# Designing a nanobody against a DUF503 protein

The target is a DUF503 domain-containing protein from unclassified Candidatus Aminicenantes.

Target sequence: MVIGLLLLDLHLPYARSLKDKRRELNRIRDRVRKKFNAAYAELDFQETWQRSRIGIVTLNNQRSMVEAQLQAVLRDVEQSFNGETVVADLLYY

Starting nanobody, numbered sequentially: QVQLVETGGGLVQPGGSLRLSCTASGFTIKDSTGTWYRQAPGKQRELVAVIFASGGSTNYTDSVRGRFTISRDNTKNMVYLQMNSLKPEDTAVYYCNVGSSESWGQGTQVTVSS

Predicted structure:
Amino acid sequence: MVIGLLLLDLHLPYARSLKDKRRELNRIRDRVRKKFNAAYAELDFQETWQRSRIGIVTLNNQRSMVEAQLQAVLRDVEQSFNGETVVADLLYY
Amino acid sequence: QVQLVETGGGLVQPGGSLRLSCTASGFTIKDSTGTWYRQAPGKQRELVAVIFASGGSTNYTDSVRGRFTISRDNTKNMVYLQMNSLKPEDTAVYYCNVGSSESWGQGTQVTVSS
């Protein structure tokens, strides 16, 4: 069994309200849950308009599947998110 | 048994360069993500750079983007970190990881001081 955890720092330079931020994060959450076998949570900066930290976790019996899934999640976020994405942490157990 | 050995650290002046190497033994790294972390005294370990197994895509923390380059050589079972334009705030022990996040090497000290 392999568990993968991807932590992302998201920077939303164009957000003008918490409502704008929530709309963007909801789009990411919905895409991740729809397209991937992964769980999503907002982990920090809930009260900050232009920043968020999100966590993505997945598991599989094959390490290569966990690796590929987290890479695919990151690529999807980078391509669909109007902002900057930084990998804050990436852990395998 | 997985073993990781970091080498290449040292004392360097601001603006200088170092190349860190990570040698893995006990498994083959070709299907594993490679990472470099660093930890300064009294601070939490922070991720510096990632290189994914497939396609070789990379990601960097903001403070090193454009200055550091992570790379891998699967035939030598090694991961590298090229560090350019070093700053005093880059001073830390640097650790690589390939495979499980439960196995760590001793790290290599990087000190940037004038």
């Amino acid at each position: 069994m392999v568990i993968g955890l991807l932590l992302l720092d998201l920077h939303l330079p164009y957000a003008r309200s918490l409502k704008d931020k929530r709309r963007e994060l909801n789009r990411i959450r919905d895409r991740v849950r729809k397209k991937f076998n992964a769980a999503y949570a907002e982990l920090d900066f809930q009260e900050t308009w232009q920043r968020s930290r999100i966590g993505i976790v997945t598991l599989n019996n094959q390490r290569s599947m966990v690796e590929a899934q987290l890479q695919a999640v990151l690529r999807d976020v980078e391509q669909s998110f109007n902002g900057e994405t930084v990998v804050a942490d990436l852990l395998y157990y | 048994q997985v073993q990781l050995v970091e080498t290449g650290g040292g004392l360097v002046q601001p603006g200088g360069s170092l190349r860190l190497s990570c040698t893995a033994s006990g498994f083959t790294i070709k299907d594993s993500t490679g990472t470099w972390y660093r930890q300064a005294p009294g601070k939490q370990r922070e991720l510096v750079a990632v290189i994914f197994a497939s396609g070789g895509s990379t990601n960097y923390t903001d403070s090193v983007r454009g200055r550091f380059t992570i790379s891998r050589d699967n035939t030598k079972n090694m991961v590298y970190l090229q560090m350019n334009s070093l700053k005093p705030e880059d001073t830390a022990v640097y650790y690589c990881n390939v495979g499980s996040s439960e196995s760590w090497g001793q790290g290599t000290q990087v000190t940037v001081s004038s």

All structures and outcomes here are computed, and none was measured in a laboratory.

## 1. Positions 31, 59 and 99

What happens when the binder's Asp31 goes to Gly, Asn59 to Gln and Gly99 to Ala? Asp31 grazes target Glu67, Asn59 hydrogen-bonds to target Glu78 and Val87's backbone, and Gly99's backbone bonds to target Arg63.

Result: The variant falls far behind the starting design in the prediction. No reliable pose emerges, and no single swap can be blamed.

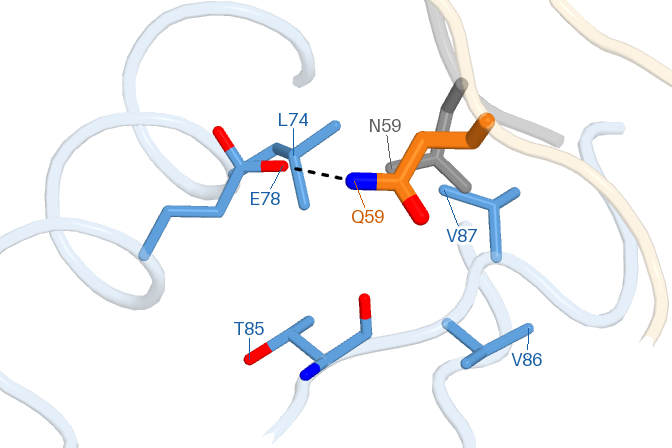
Asn59 to Gln near target Glu78 and Val87, with the old side chain gray, the new one orange and target residues blue. In every panel, a dashed line is a polar contact in that particular model; the text follows the consensus of the predictions, so the two can differ.

## 2. Position 57

What does Ser57 to Ala do in CDR2? The serine hydrogen-bonds to Gln71 on the target's helix.

Result: The swap is predicted to be neutral, so the starting design stays. Alanine only brushes target Gln71 and Arg75, suggesting that the serine's bond contributes little.

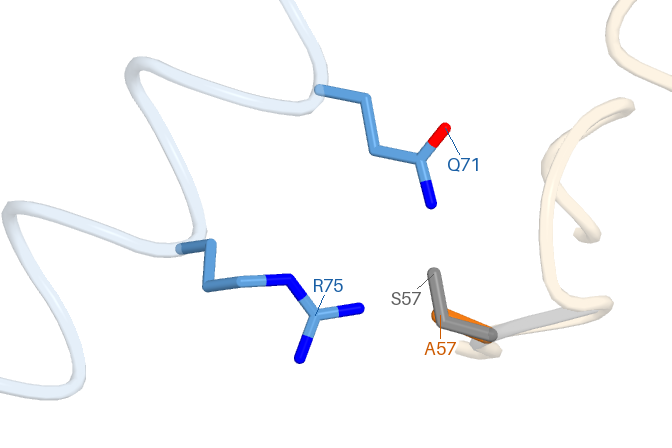
Ser57 to Ala beside target Gln71 and Arg75.

## 3. Position 99

How does Gly99 to Phe fare? This CDR3 glycine bonds to target Arg63 through its backbone.

Result: It is predicted to diminish binding sharply, leaving no dependable pose. A large ring may not fit where the loop approaches the target.

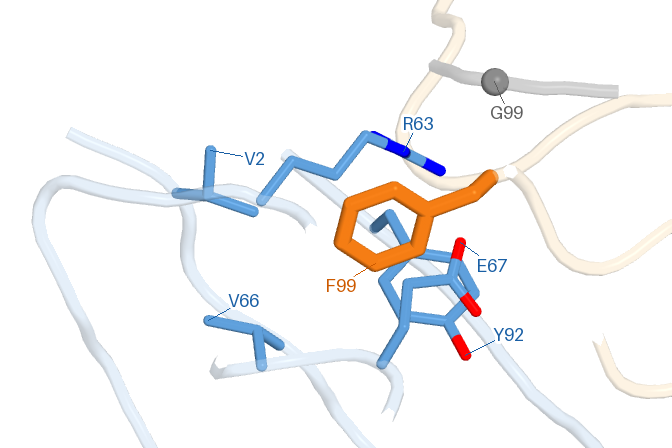
Gly99 to Phe, overlaid on the earlier pose near target Arg63, Glu67 and Tyr92.

## 4. Positions 52, 57 and 101

What about Phe52 to Tyr, Ser57 to Gly and Ser101 to Lys? Phe52 rests against target Gln71, Leu74 and Leu90, and Ser57 bonds to Gln71. Ser101, in CDR3, lies against target Leu91 and Tyr93 and bonds to Tyr92's backbone.

Result: This variant badly underperforms in silico and cannot be placed with confidence. A hydroxyl among the target's leucines could be costly, though the other swaps may matter as much.

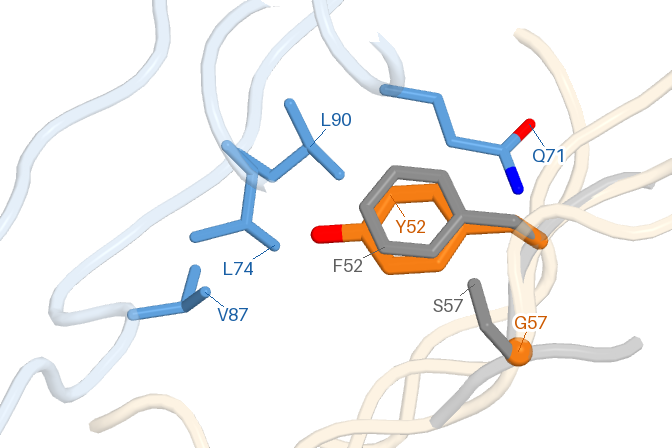
Phe52 to Tyr and Ser57 to Gly, overlaid on the earlier pose near target Gln71, Leu74 and Leu90.

## 5. Position 57

What follows from Ser57 to Tyr? The serine offers one hydrogen bond, to target Gln71.

Result: The swap is predicted to boost binding, making this the best design so far. Tyrosine lies across target Gln71, Leu74, Arg75 and Glu78 and hydrogen-bonds to Glu78. Its ring probably covers helix surface that serine and alanine cannot reach. Binder Asn59 also gains a bond to target Thr85's backbone, while Gly99 loses its bond to Arg63.

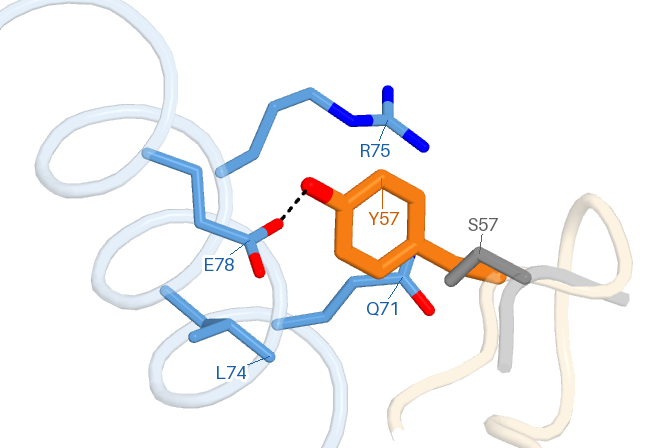
Ser57 to Tyr with target Gln71, Leu74, Arg75 and Glu78.

## 6. Positions 31, 32 and 59

With Tyr57 in place, what do Asp31 to Thr, Ser32 to Ala and Asn59 to Thr do? In CDR1, both old residues skim target Glu67, and Ser32 also skims Arg63. Asn59 bonds to target Glu78 and the backbones of Thr85 and Val87.

Result: The set is predicted to be neutral and is not kept. The CDR1 contacts stay faint, and Thr59 touches target Val87 without asparagine's bonds. Those bonds may be dispensable, or offset by Gly99 regaining its bond to target Arg63.

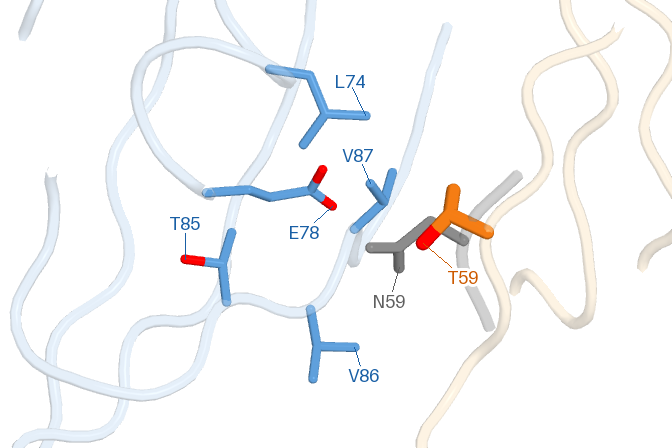
Asn59 to Thr near target Glu78, Thr85 and Val87.

## 7. Position 99

What is the effect of Gly99 to Asp? The glycine now only grazes target Arg63 and Tyr92.

Result: The swap is predicted to be strongly deleterious. Aspartate forms a salt bridge with target Arg63, but binder Thr33 loses its backbone bond to target Glu67, Tyr37 its bond to Leu90, and Ser101 its contact with Leu91. Making room for a side chain seems to shift the binder, at a cost that the charge pair and other new contacts cannot repay.

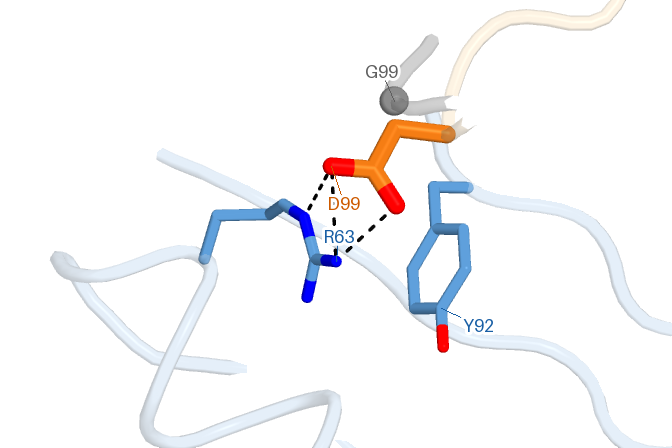
Gly99 to Asp with target Arg63 and Tyr92.

## 8. Positions 32, 50 and 54

How do Ser32 to Gly, Val50 to Pro and Ser54 to Ile fare? Ser32 skims target Arg63 and Glu67. In CDR2, Val50 sits against target Val87 and Leu90, and Ser54's backbone bonds to Gln71.

Result: The variant comes out behind in the prediction. Ile54 keeps the backbone bond and reaches target Ala68, but Pro50 loses Val87. Proline may disturb the binder's strand, though its effect is not isolated.

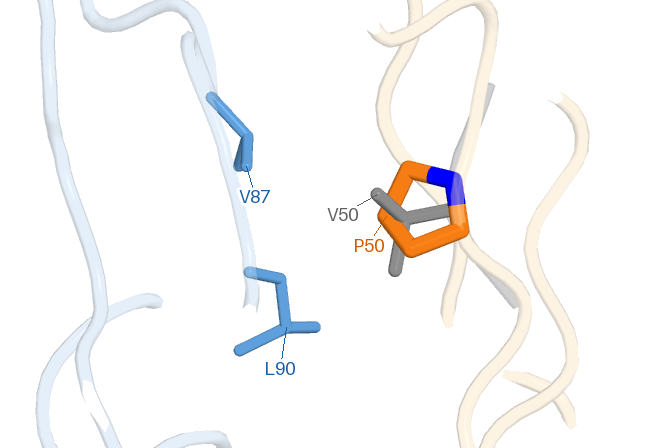
Val50 to Pro beside target Val87 and Leu90.

## 9. Positions 33, 53 and 102

What comes of Thr33 to Gly, Ala53 to Ser and Glu102 to Pro? Thr33 hydrogen-bonds to target Glu67 and Tyr92, Ala53 brushes Glu67, and Glu102 leans on Tyr93.

Result: Together they are predicted to diminish binding. Gly33 keeps only its backbone bond to target Glu67, and Ser53 adds bonds to that residue. Pro102 loses Tyr93, and neighbouring Ser101 lets go of target Leu91 and Tyr92. Detaching CDR3 from the target's strand is a plausible cause.

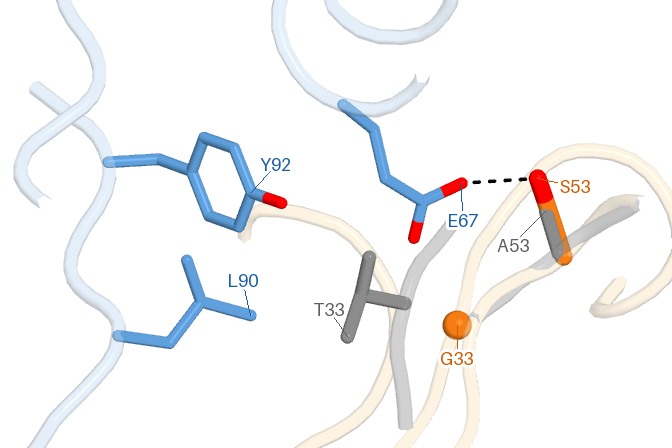
Thr33 to Gly and Ala53 to Ser near target Glu67, Leu90 and Tyr92.

## 10. Positions 54, 57 and 101

What if Ser54 goes to Pro, Tyr57 to His and Ser101 to Phe? Ser54's backbone bonds to target Gln71, Tyr57 covers the helix from Gln71 to Glu78, and Ser101 bonds to Tyr92.

Result: The variant trails far behind in the prediction, with no trustworthy pose. Proline lacks a backbone NH and histidine is shorter than tyrosine, so several contacts may suffer at once.

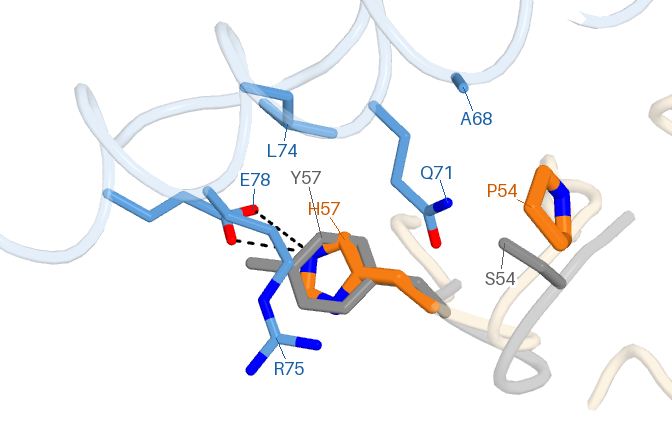
Tyr57 to His and Ser54 to Pro near target Gln71, Arg75 and Glu78.

## 11. Position 52

What does Phe52 to Thr do alone? The ring contacts Gln71 and Leu74 on the target's helix and Leu90 on its strand.

Result: The swap is predicted to diminish binding severely, and no convincing pose remains. Threonine is probably too small and polar to fill this hydrophobic space.

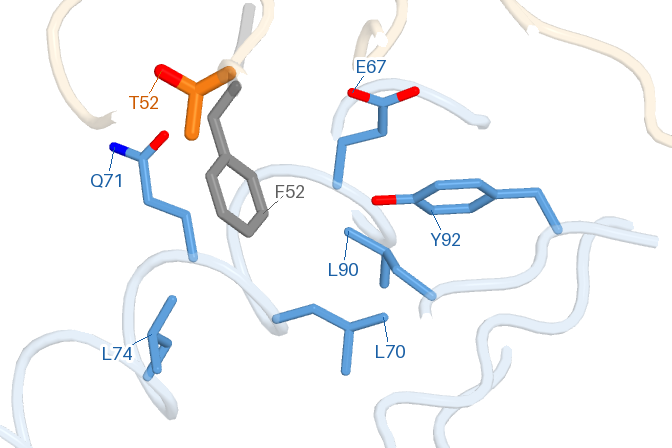
Phe52 to Thr, overlaid on the earlier pose near target Gln71, Leu74 and Leu90.

## 12. Positions 52, 57 and 101

How about Phe52 to Leu, Tyr57 to Ser and Ser101 to Gly? Both rings touch target Gln71 and Leu74, while Ser101 lies along Leu91 to Tyr93.

Result: The variant underperforms by a wide margin in silico, without a reliable pose. It undoes the Tyr57 gain and shrinks two other contact residues, so leucine itself cannot be judged.

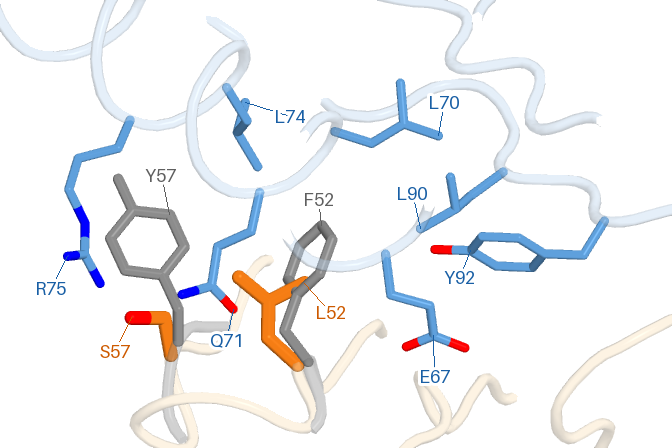
Phe52 to Leu and Tyr57 to Ser, overlaid on the earlier pose near target Gln71, Leu74 and Leu90.

## 13. Positions 32, 33 and 54

What follows from Ser32 to Lys, Thr33 to Ala and Ser54 to Thr? Ser32 skims target Arg63 and Glu67, Thr33 bonds to Glu67 and Tyr92, and Ser54's backbone bonds to Gln71.

Result: The trio is predicted to be beneficial and becomes the best design so far. Lys32 lies against target Arg63 despite their like charges, Ala33 keeps the backbone bond to Glu67, and Thr54 adds a side-chain bond to Gln71. Elsewhere, binder Arg65 forms a salt bridge with target Glu84, Thr35 meets Leu90, and Gly99 bonds to Arg63 again. Credit cannot be divided, but Thr33's side-chain bonds appear dispensable.

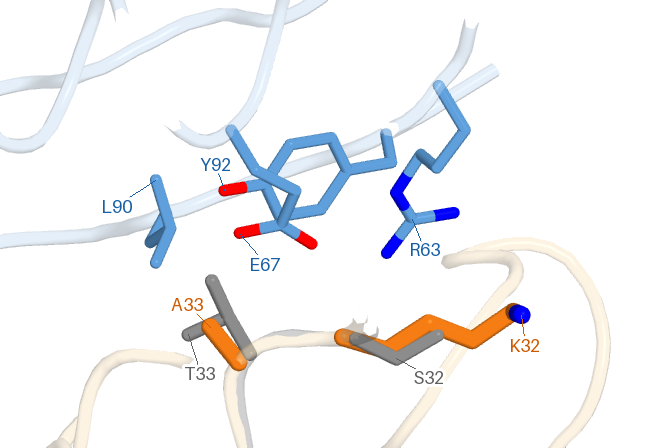
Thr33 to Ala and Ser32 to Lys near target Arg63, Glu67 and Tyr92.

## 14. Positions 34, 54 and 101

What do Gly34 to Met, Thr54 to His and Ser101 to Thr bring? Gly34 has no lasting target contact, Thr54 bonds twice to target Gln71, and Ser101 bonds to Tyr92 between Leu91 and Tyr93.

Result: This variant outperforms in silico and is carried forward as the best design so far. Met34 stays off the target, His54 keeps only the backbone bond to Gln71, and Thr101 retains only Leu91. Binder Gly99 now pairs with target Tyr92's backbone and Val98 bonds to Arg63, while some contacts with Val87 and Leu90 vanish. CDR3 may sit better, but the contacts do not clearly explain the gain.

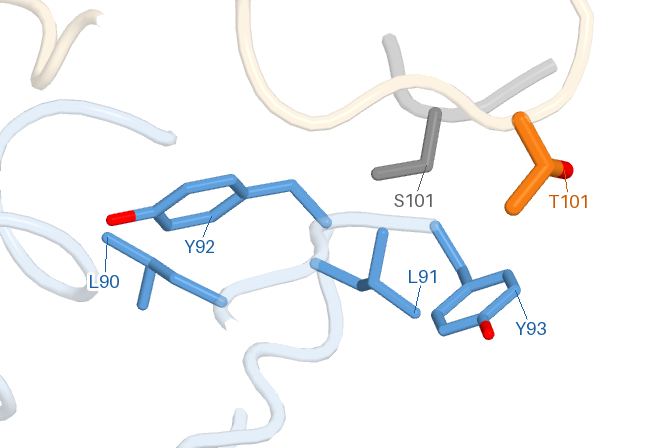
Ser101 to Thr beside target Leu91, Tyr92 and Tyr93.

## 15. Positions 31, 52 and 98

What happens with Asp31 to Arg, Phe52 to Thr and Val98 to Tyr? Asp31 grazes target Glu67, Phe52 contacts Gln71, Leu74 and Leu90, and Val98's backbone bonds to Arg63.

Result: The set is predicted to be highly deleterious and yields no credible pose. Thr52 alone had that effect earlier, so it may suffice here.

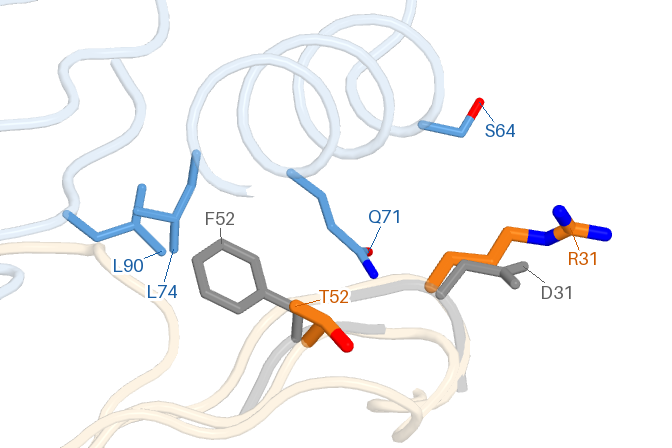
Phe52 to Thr and Asp31 to Arg, overlaid on the earlier pose near target Ser64, Leu74 and Leu90.

## 16. Positions 31, 57 and 59

How do Asp31 to Asn, Tyr57 to Trp and Asn59 to Ser fare? Asp31 skims target Glu67. Tyr57 and Asn59 both bond to target Glu78, and Asn59 also holds Thr85 to Val87.

Result: The variant comes out far behind in the prediction, and its pose is uncertain. Tryptophan's bulk or the loss of both Glu78 partners could be responsible.

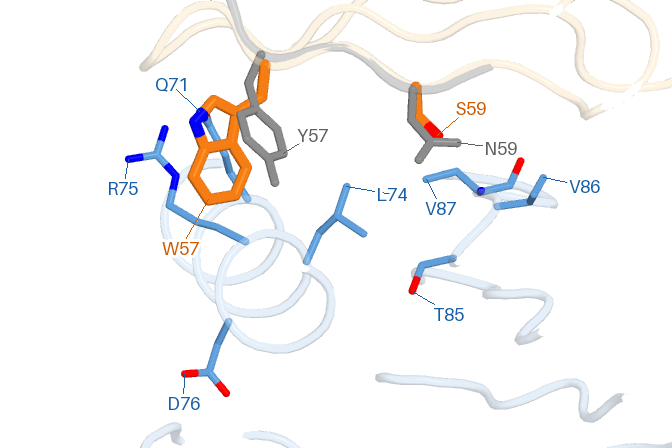
Tyr57 to Trp and Asn59 to Ser, overlaid on the earlier pose near target Gln71, Arg75 and Val87.

## 17. Position 99

What does Gly99 to Ser do? The glycine now pairs backbone to backbone with target Tyr92.

Result: The swap underperforms in silico and is dropped. Serine keeps that bond and adds contact with target Leu90 and Tyr92, so the contacts do not explain the decline. Since every replacement here fares worse, the loop may need glycine's flexibility or small size.

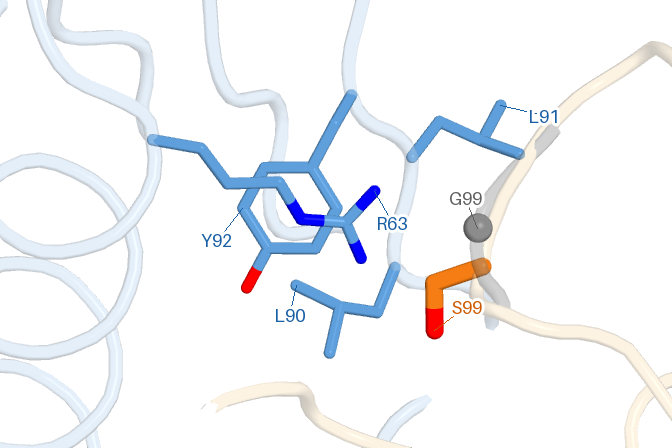
Gly99 to Ser near target Leu90 and Tyr92.

## What this target wants

The overall best is variant 14, which comes out far ahead of the start in the prediction, with a confidently modelled interface. It carries Lys32, Ala33, Met34, His54, Tyr57 and Thr101.

Final sequence: QVQLVETGGGLVQPGGSLRLSCTASGFTIKDKAMTWYRQAPGKQRELVAVIFAHGGYTNYTDSVRGRFTISRDNTKNMVYLQMNSLKPEDTAVYYCNVGSTESWGQGTQVTVSS

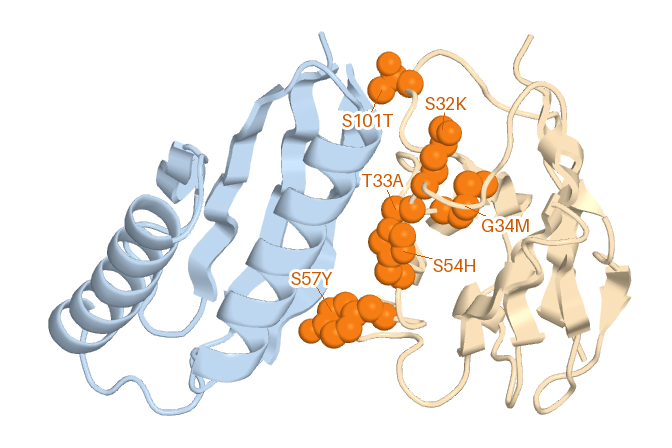
The final complex, target pale blue and binder pale orange, with side chains that differ from the start as orange spheres.

The predictions favor a binder that spans the target's helix and strand. Single swaps give the clearest evidence: Phe52 against target Leu74 and Leu90, Tyr57 along the helix with a bond to Glu78, and glycine at 99 beside Tyr92.

Binder positions 33 and 54 bond to target Glu67 and Gln71 through their backbones and accept several side chains. Position 101 fares well with small, polar serine or threonine. Along the target's strand, the models place binder Val50 and Asn59 on Val87, with framework Tyr37 and Leu47 at Asp89 and Arg65 opposite Glu84.

The predictions disfavor a small polar residue at 52 and replacing Gly99, even to gain a salt bridge. Prolines at 50, 54 and 102 also warrant caution, although each was tried only alongside other swaps.